The target was a nuclear transport factor 2 family protein from Pseudomonadota.

Target sequence: MDLVEQAKGYYRAYERHDRGFMEENLRPDFTFTSPFDDHIDRDAWWKRCWPKEPLHQKFDFVTVMQDGARVFVAYECTMHIPNATHPDAHFRNAELLTFEDGKLKSVEVFFGDPPRGLTRHEFAVQSGAA

Starting antibody Fv, numbered sequentially along each chain: VH: DVQLQESGPSLVKPSQTLSLTCSVTGDSLSLYPISWIRKFPGNRLEYMGYVSYSGNTNYNPSLKSRISITRDTSKNQYYLDLNSVTTEDTATYYCANLFLNYWGQGTLVTVSA VL: DIVLTQSPATLSVTPGNSVSLSCRASQSVGLFLHWYQQKSHESPRLLIKAAKELQSGIPSRFSGSGSGTDFTLSINSVETEDFGMYFCQQDFEFPYTFGGGTKLEIK

Predicted starting complex, target first:
Amino acid sequence: MDLVEQAKGYYRAYERHDRGFMEENLRPDFTFTSPFDDHIDRDAWWKRCWPKEPLHQKFDFVTVMQDGARVFVAYECTMHIPNATHPDAHFRNAELLTFEDGKLKSVEVFFGDPPRGLTRHEFAVQSGAA
Amino acid sequence: DVQLQESGPSLVKPSQTLSLTCSVTGDSLSLYPISWIRKFPGNRLEYMGYVSYSGNTNYNPSLKSRISITRDTSKNQYYLDLNSVTTEDTATYYCANLFLNYWGQGTLVTVSA
Amino acid sequence: DIVLTQSPATLSVTPGNSVSLSCRASQSVGLFLHWYQQKSHESPRLLIKAAKELQSGIPSRFSGSGSGTDFTLSINSVETEDFGMYFCQQDFEFPYTFGGGTKLEIK
């Protein structure tokens, strides 16, 4: 399986609110790490990181590079957060995706600058990532 | 405040290249990706494509061999080139952000001999 | 390409009456169907995002509903400022597409 295309599929699932893709492609022992979350498990990730309602967001990839079982992704994201003080956000992150047995084992997030007009903390709260 | 403004020729001859500029005032980072849309006589709208902050482009397949969207970030300007135009390319051209909630005023381009 | 079919093409209404405008997609777009108003010599204006989210500055007499393939824009008690063209637009799948429009005109 082409891990670059699988990595892109993870972001397309966010765009489409495709829960079924995540259920089929995240390992049971999946972990998620960011500056705010230290190896949270799959259940915690569903509660903290997966939007309860479809979120209008689009990912544009700067680069997607495979190194063995890992894929490094740098992207731009355009996101609309209803009822936020600054509801339209544009930001960039890099993420490291690790695969095992053709499924996503882990994601680690490296934050770029927060969207214009927001502190890191404000964006985390408004987007549900804190 | 952020504003978008289209500029370029109002008349282009068939077979030529239609070239338009979108000038952005204010914080353009809030508007990326920058999109081009056109409205034909008869009120039909067509999404043409966009350019991202990193310079990546995505084009409507109906235009792929003819369209180029580029940018000069030092001038805060974004360019549409449409090659080999025909009278069917007569339209009002708009630039906008990706989610299409910020639009320029539009510029009418007539393709005529 | 996802085709958006708007009906009716023209809707004549007396101010004060309520109307509904239809947009049907050729395949599901989830909730990613948006409604725009365009008056003569103006740029399009976003009214409703994601089927139902009323945008800031848009009168509450506008509302949206639907999901998947069938969507409705409703205007309660139409005012004279509401006449013009109405378009639906999807950005679920590239290329993004617009409906053919509904012209709302005075009866």

All structures and binding effects were computed rather than measured.

The heavy-chain N101Y variant decreased predicted affinity relative to the starting design. Asn101 had hydrogen-bonded to target Asp88, whereas tyrosine lay against target His80 and bonded there. Heavy-chain Tyr32 also shifted from target His90 to Asp88. The new contacts apparently did not repay those lost in this background.

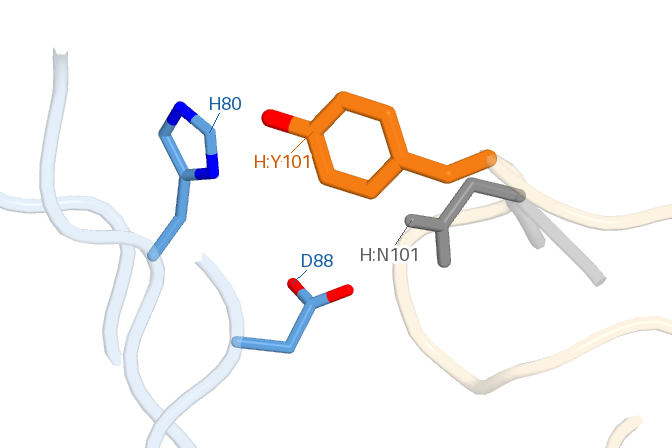
Heavy-chain N101Y is shown with the old side chain in gray, the new one in orange, and target His80 and Asp88 in blue. Dashes in these pictures mark polar contacts in a single prediction; only those that persist from model to model count as bonds in the text.

With heavy-chain D27E, S52N and F99H, the binder was predicted to bind far less strongly. Asp27 had formed a salt bridge with target Arg116, Ser52 had hydrogen-bonded to target Asp60 and Glu76, and Phe99 had rested on target His56, Thr78, Met79 and His80. The variant could not be placed reliably on the target, and no single change could be blamed.

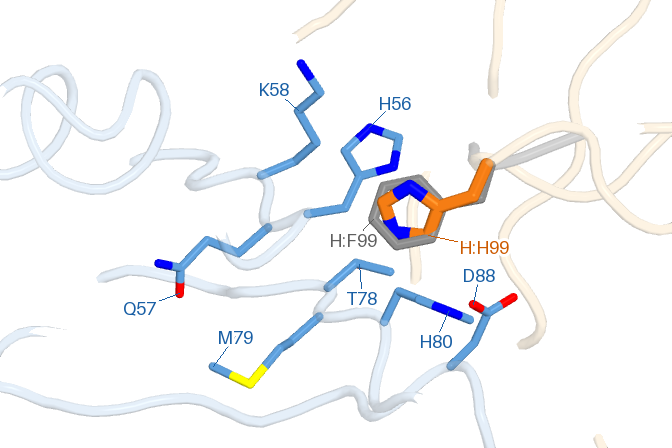
Heavy-chain F99H is shown with target His56, Lys58, Thr78, Met79 and His80.

Heavy-chain P33S made predicted binding much weaker. Pro33 had only grazed target Thr78, and serine added a hydrogen bond to it. However, heavy-chain Asp27 lost its salt bridge to target Arg116, and heavy-chain Tyr32 left target His90. The rigid proline may have held the CDR-H1 loop in shape.

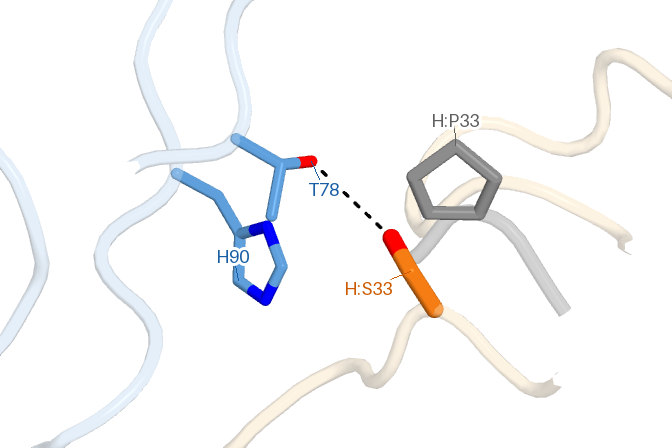
Heavy-chain P33S is shown with target Thr78 and His90.

Predicted affinity improved over the incumbent with heavy-chain N56I. Asn56 in CDR-H2 had hydrogen-bonded to target Asp60 and the backbone of target Phe61, while isoleucine packed against target Asp60 and Val62. Covering this strand surface with a nonpolar side chain was probably worth more than polar bonds that compete with water. This variant became the incumbent.

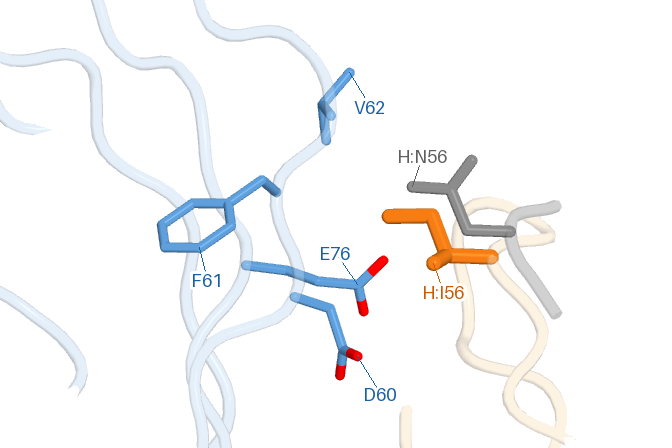
Heavy-chain N56I is shown with target Asp60, Phe61, Val62 and Glu76.

The variant combining heavy-chain L29I, Y53P and S54G increased predicted affinity. Ile29 reached target His86 and Arg116, where leucine had no stable contact in the incumbent. Pro53 kept the tyrosine's contact with target His90 but lacked its backbone bond to target Glu76. Gly54 held Glu76 through the backbone alone, without the serine's side-chain bond. Proline and glycine may have suited the CDR-H2 turn, though this comparison could not apportion credit. All three changes were carried forward.

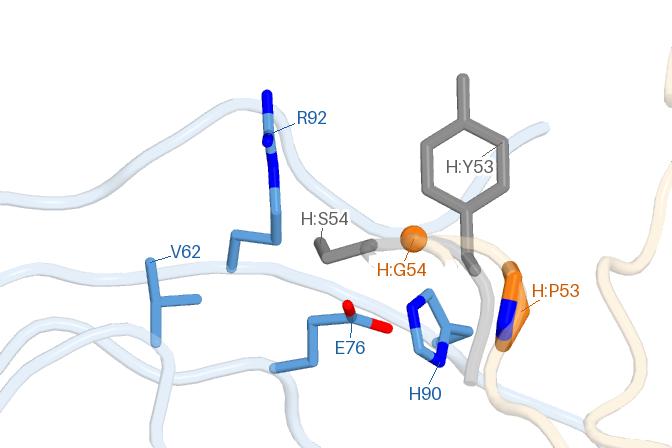
Heavy-chain Y53P and S54G are shown with target Val62, Glu76, His90 and Arg92.

With heavy-chain N101T, the binder was expected to bind about as strongly as the incumbent. Asn101 by now only brushed target His80, and threonine made no lasting contact. A hydrogen bond to target Asp88 appeared at heavy-chain Asn97 as those from heavy-chain Ser30 and Tyr102 disappeared. The change was not kept.

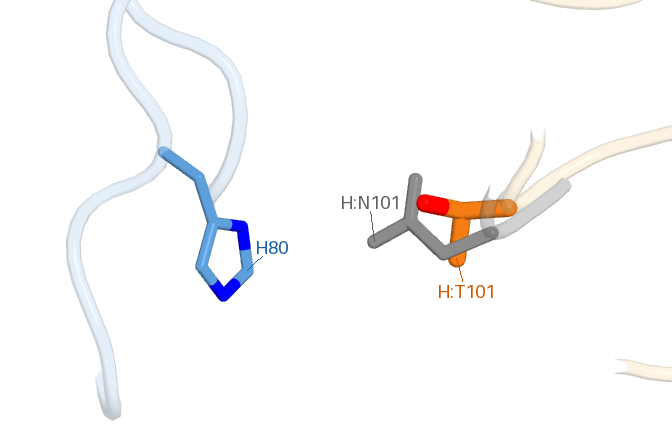
Heavy-chain N101T is shown with target His80.

Together, heavy-chain L31G, I56N and N101S made predicted binding weaker. Glycine gave up nearly all of Leu31's packing on target His90 and Arg116. Asn56 replaced isoleucine's contacts with target Asp60, Val62 and Glu76 with a hydrogen bond to Glu76, and Ser101 only skimmed target Asp88. Lost nonpolar surface was a plausible cause, consistent with the earlier N56I result.

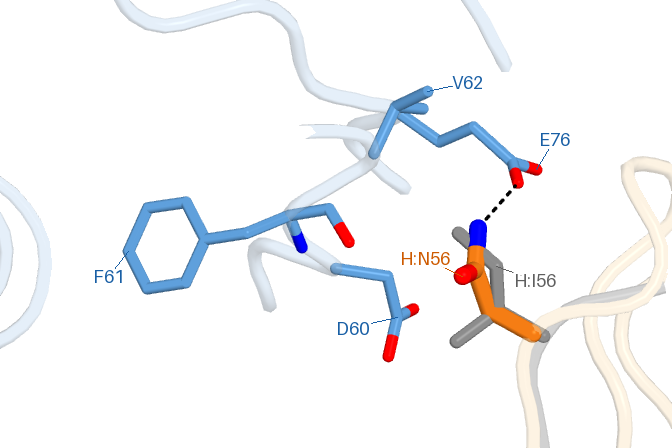
Heavy-chain I56N is shown with target Asp60, Phe61, Val62 and Glu76.

Predicted affinity diminished when heavy-chain G54S alone restored the original serine. Its side chain regained a hydrogen bond to target Glu76, but heavy-chain Ile56 no longer packed on that residue, and heavy-chain Ser30 lost its bond to the target Asp88 backbone. Glycine was therefore preferable in this loop, perhaps because it allowed a closer fit.

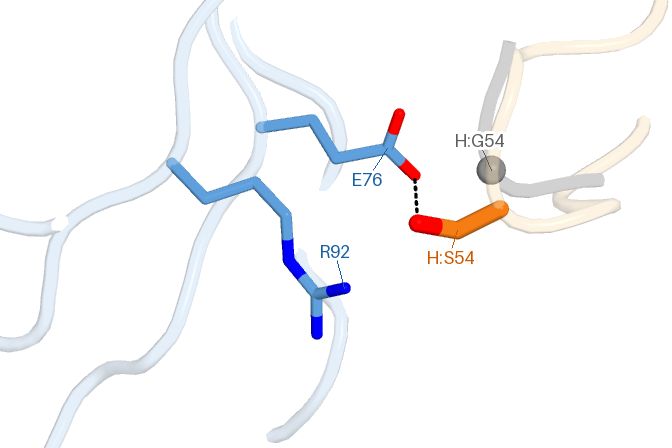
Heavy-chain G54S is shown with target Glu76 and Arg92.

The variant with heavy-chain I29Y and light-chain D91G and F92Y decreased predicted affinity. Tyr29 lay against target Gly117 instead of His86 and Arg116. Gly91 lost the aspartate's hydrogen bond and packing with target His56, while Tyr92 stayed on target Arg16 without the backbone bond. The separate effects were unresolved, and the incumbent stood.

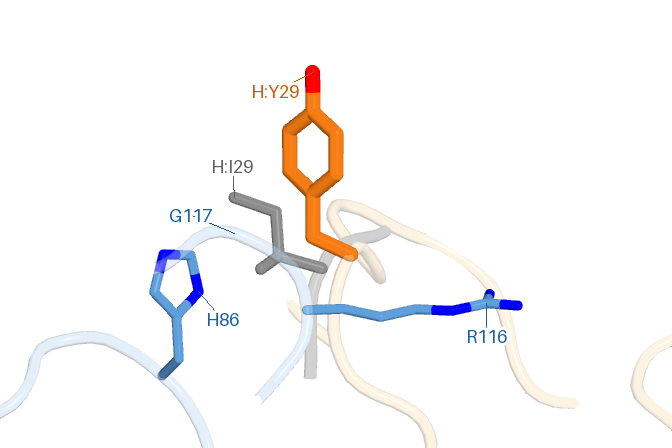
Heavy-chain I29Y is shown with target His86, Arg116 and Gly117.

Given heavy-chain N101Y and light-chain F32L, the binder was predicted to bind more strongly. Tyr101 packed against target His80, which asparagine had scarcely reached, and Leu32 kept the phenylalanine's contact with target Arg16. Heavy-chain Ile29 gained a backbone bond to target Arg116, and light-chain Glu53 replaced light-chain Asp91 in bonding to target His56.

Unlike in the first variant, Asn101 had no bond to target Asp88 to give up, which may explain the different outcome, although F32L could also have been responsible. Both changes entered the incumbent.

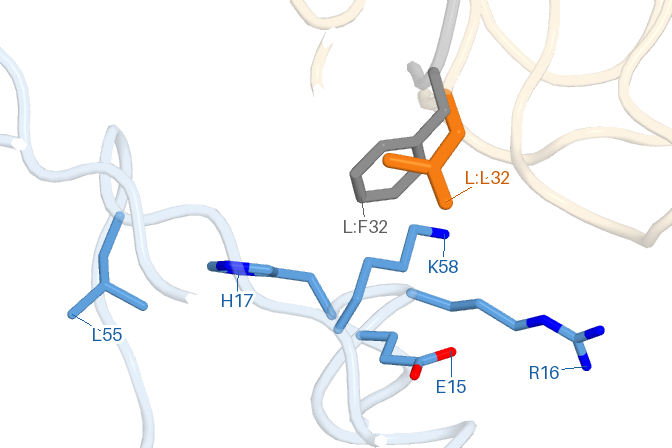
Light-chain F32L is shown with target Glu15, Arg16, His17, Leu55 and Lys58.

Heavy-chain L98Y made predicted binding weaker. Both side chains at this CDR-H3 position packed on target Lys58, so the larger ring brought no new partner. Meanwhile, heavy-chain Ile29, Ser30 and Leu31 lost contacts with target Arg116, Asp88 and His90, respectively, suggesting that the added bulk shifted the binder.

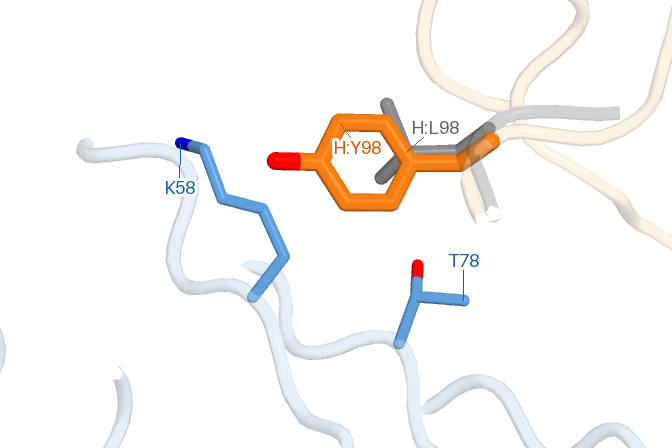
Heavy-chain L98Y is shown with target Lys58 and Thr78.

Predicted affinity fell sharply with heavy-chain L31F and Y50I. Leu31 had fitted against target His90 and Arg116, and Tyr50 had both packed on and hydrogen-bonded to target Asp60. Isoleucine cannot supply that side-chain bond, and phenylalanine may have crowded its site. No dependable model of the complex emerged to test either explanation.

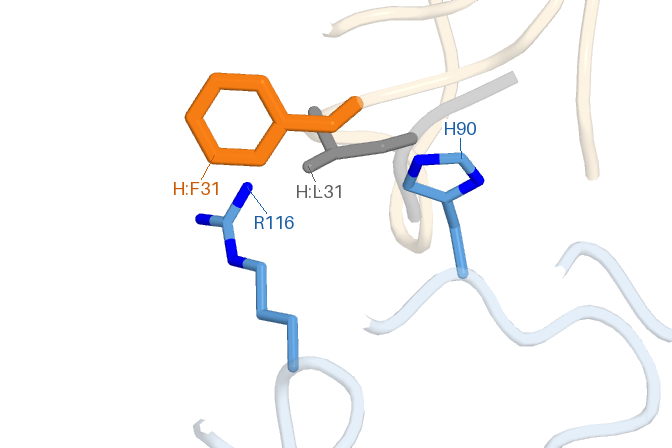
Heavy-chain L31F is shown with target His90 and Arg116.

The variant with heavy-chain S52T and light-chain H34Y and A50N roughly matched the incumbent in predicted affinity. Thr52 kept the bond to target Glu76 and added packing on target Asp60. Tyr34 bonded to and lay against target His56, where histidine had no stable contact, while Asn50 remained peripheral. Light-chain Lys49 and Glu53 lost contacts with His56, so the gains and losses may have cancelled. The changes were not adopted.

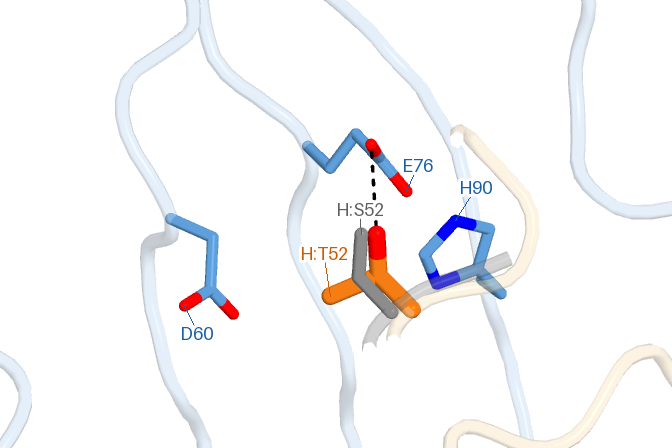
Heavy-chain S52T is shown with target Asp60, Glu76 and His90.

With heavy-chain S52T alone, the binder was expected to bind about as strongly. Threonine preserved the serine's hydrogen bond to target Glu76 and packed against target Asp60 and Glu76. The extra methyl group was accommodated without evident benefit, and serine stayed.

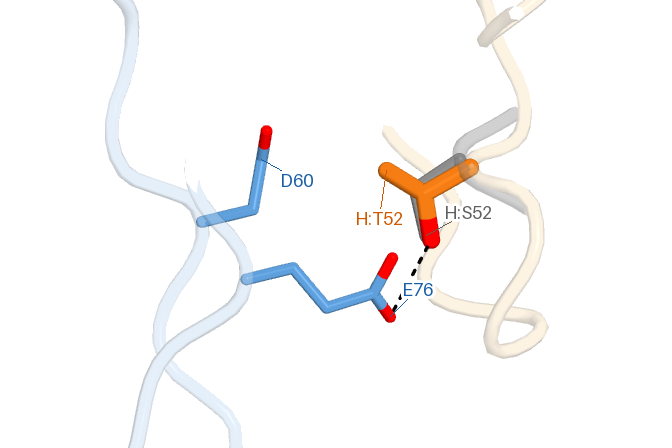
Heavy-chain S52T is shown with target Asp60 and Glu76.

Pairing heavy-chain S52T with light-chain F92Y made predicted binding essentially no different. Thr52 again bonded to target Glu76 and touched target Asp60. Tyr92 reproduced the phenylalanine's packing and backbone bond with target Arg16. Both changes preserved the existing chemistry, and neither was kept.

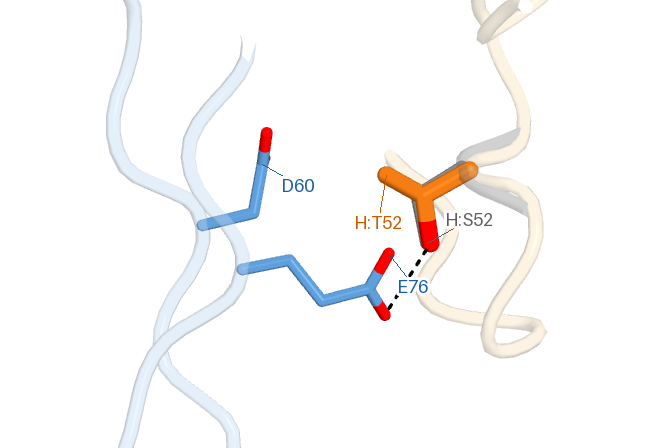
Heavy-chain S52T is shown with target Asp60 and Glu76.

Predicted affinity diminished with heavy-chain F99A. The phenylalanine had spanned target His56, Gln57, Lys58, Thr78, Met79 and His80, whereas alanine reached only His56. Light-chain Asp91 gained a hydrogen bond to target His56 and a salt bridge to target Lys58, but these apparently could not replace the ring's broad packing.

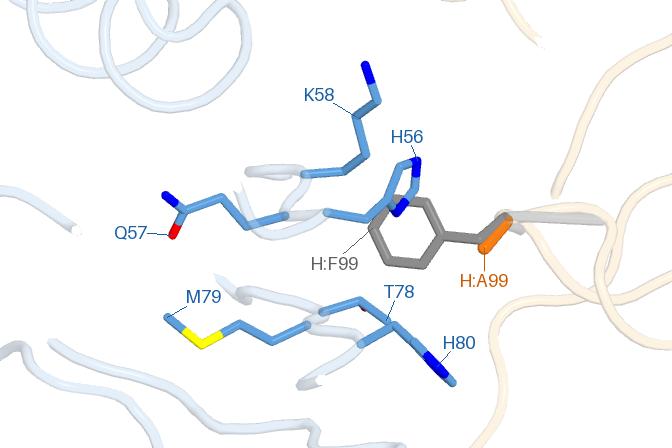
Heavy-chain F99A is shown with target His56, Gln57, Lys58, Thr78, Met79 and His80.

The light-chain F92Y variant about matched the incumbent in predicted affinity. Either ring lay against target Arg16 with the backbone bond intact, and the added hydroxyl found no partner on the target. Phenylalanine was retained.

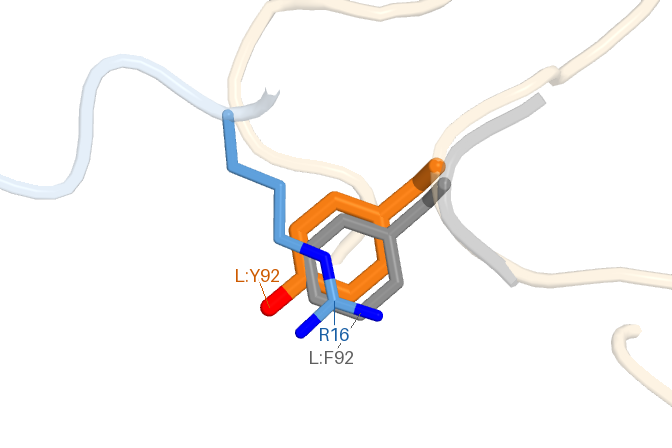
Light-chain F92Y is shown with target Arg16.

The best design carried heavy-chain L29I, Y53P, S54G, N56I and N101Y with light-chain F32L. Its interface was modelled with confidence, and its predicted binding was far stronger than that of the starting design.

Final sequences: VH: DVQLQESGPSLVKPSQTLSLTCSVTGDSISLYPISWIRKFPGNRLEYMGYVSPGGITNYNPSLKSRISITRDTSKNQYYLDLNSVTTEDTATYYCANLFLYYWGQGTLVTVSA VL: DIVLTQSPATLSVTPGNSVSLSCRASQSVGLLLHWYQQKSHESPRLLIKAAKELQSGIPSRFSGSGSGTDFTLSINSVETEDFGMYFCQQDFEFPYTFGGGTKLEIK

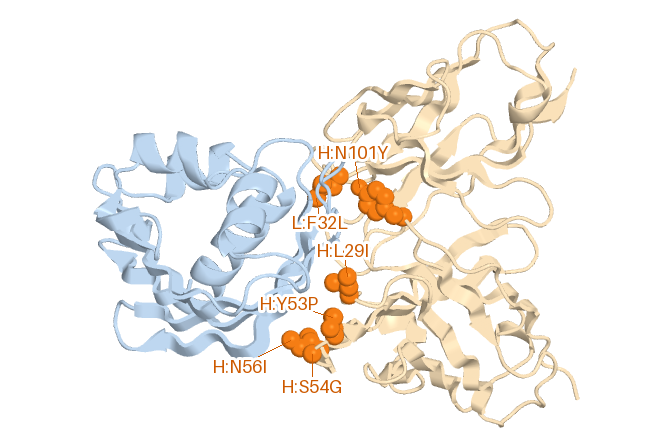
The final complex is shown with the target in pale blue, the binder in pale orange, and side chains that differ from the start as orange spheres.

Overall, the predictions favored well-fitted packing across the target's strands. The clearest preferences were heavy-chain Phe99 over target His56 to Lys58 and Thr78 to His80, leucine rather than tyrosine at heavy-chain position 98 beside target Lys58, and nonpolar heavy-chain Ile56 over target Asp60 and Val62. Target Glu76 was well served by the backbone of heavy-chain Gly54 and a small hydroxyl side chain, serine or threonine, at heavy-chain position 52.

At the edges, the predictions favored keeping heavy-chain Pro33 and accepted either phenylalanine or tyrosine at light-chain position 92 against target Arg16. Other features were supported only by combined changes: aliphatic heavy-chain residues 29 and 31 near target Arg116 and His90, heavy-chain Pro53 on target His90, heavy-chain Tyr50 bonded to target Asp60, and light-chain Leu32 on target Arg16. Heavy-chain Tyr101 on target His80 appeared to depend on its context.

The predictions argued against shrinking the central aromatic side chain, enlarging its neighbor at heavy-chain position 98, or replacing heavy-chain Pro33 or Gly54 with serine for the sake of an extra hydrogen bond.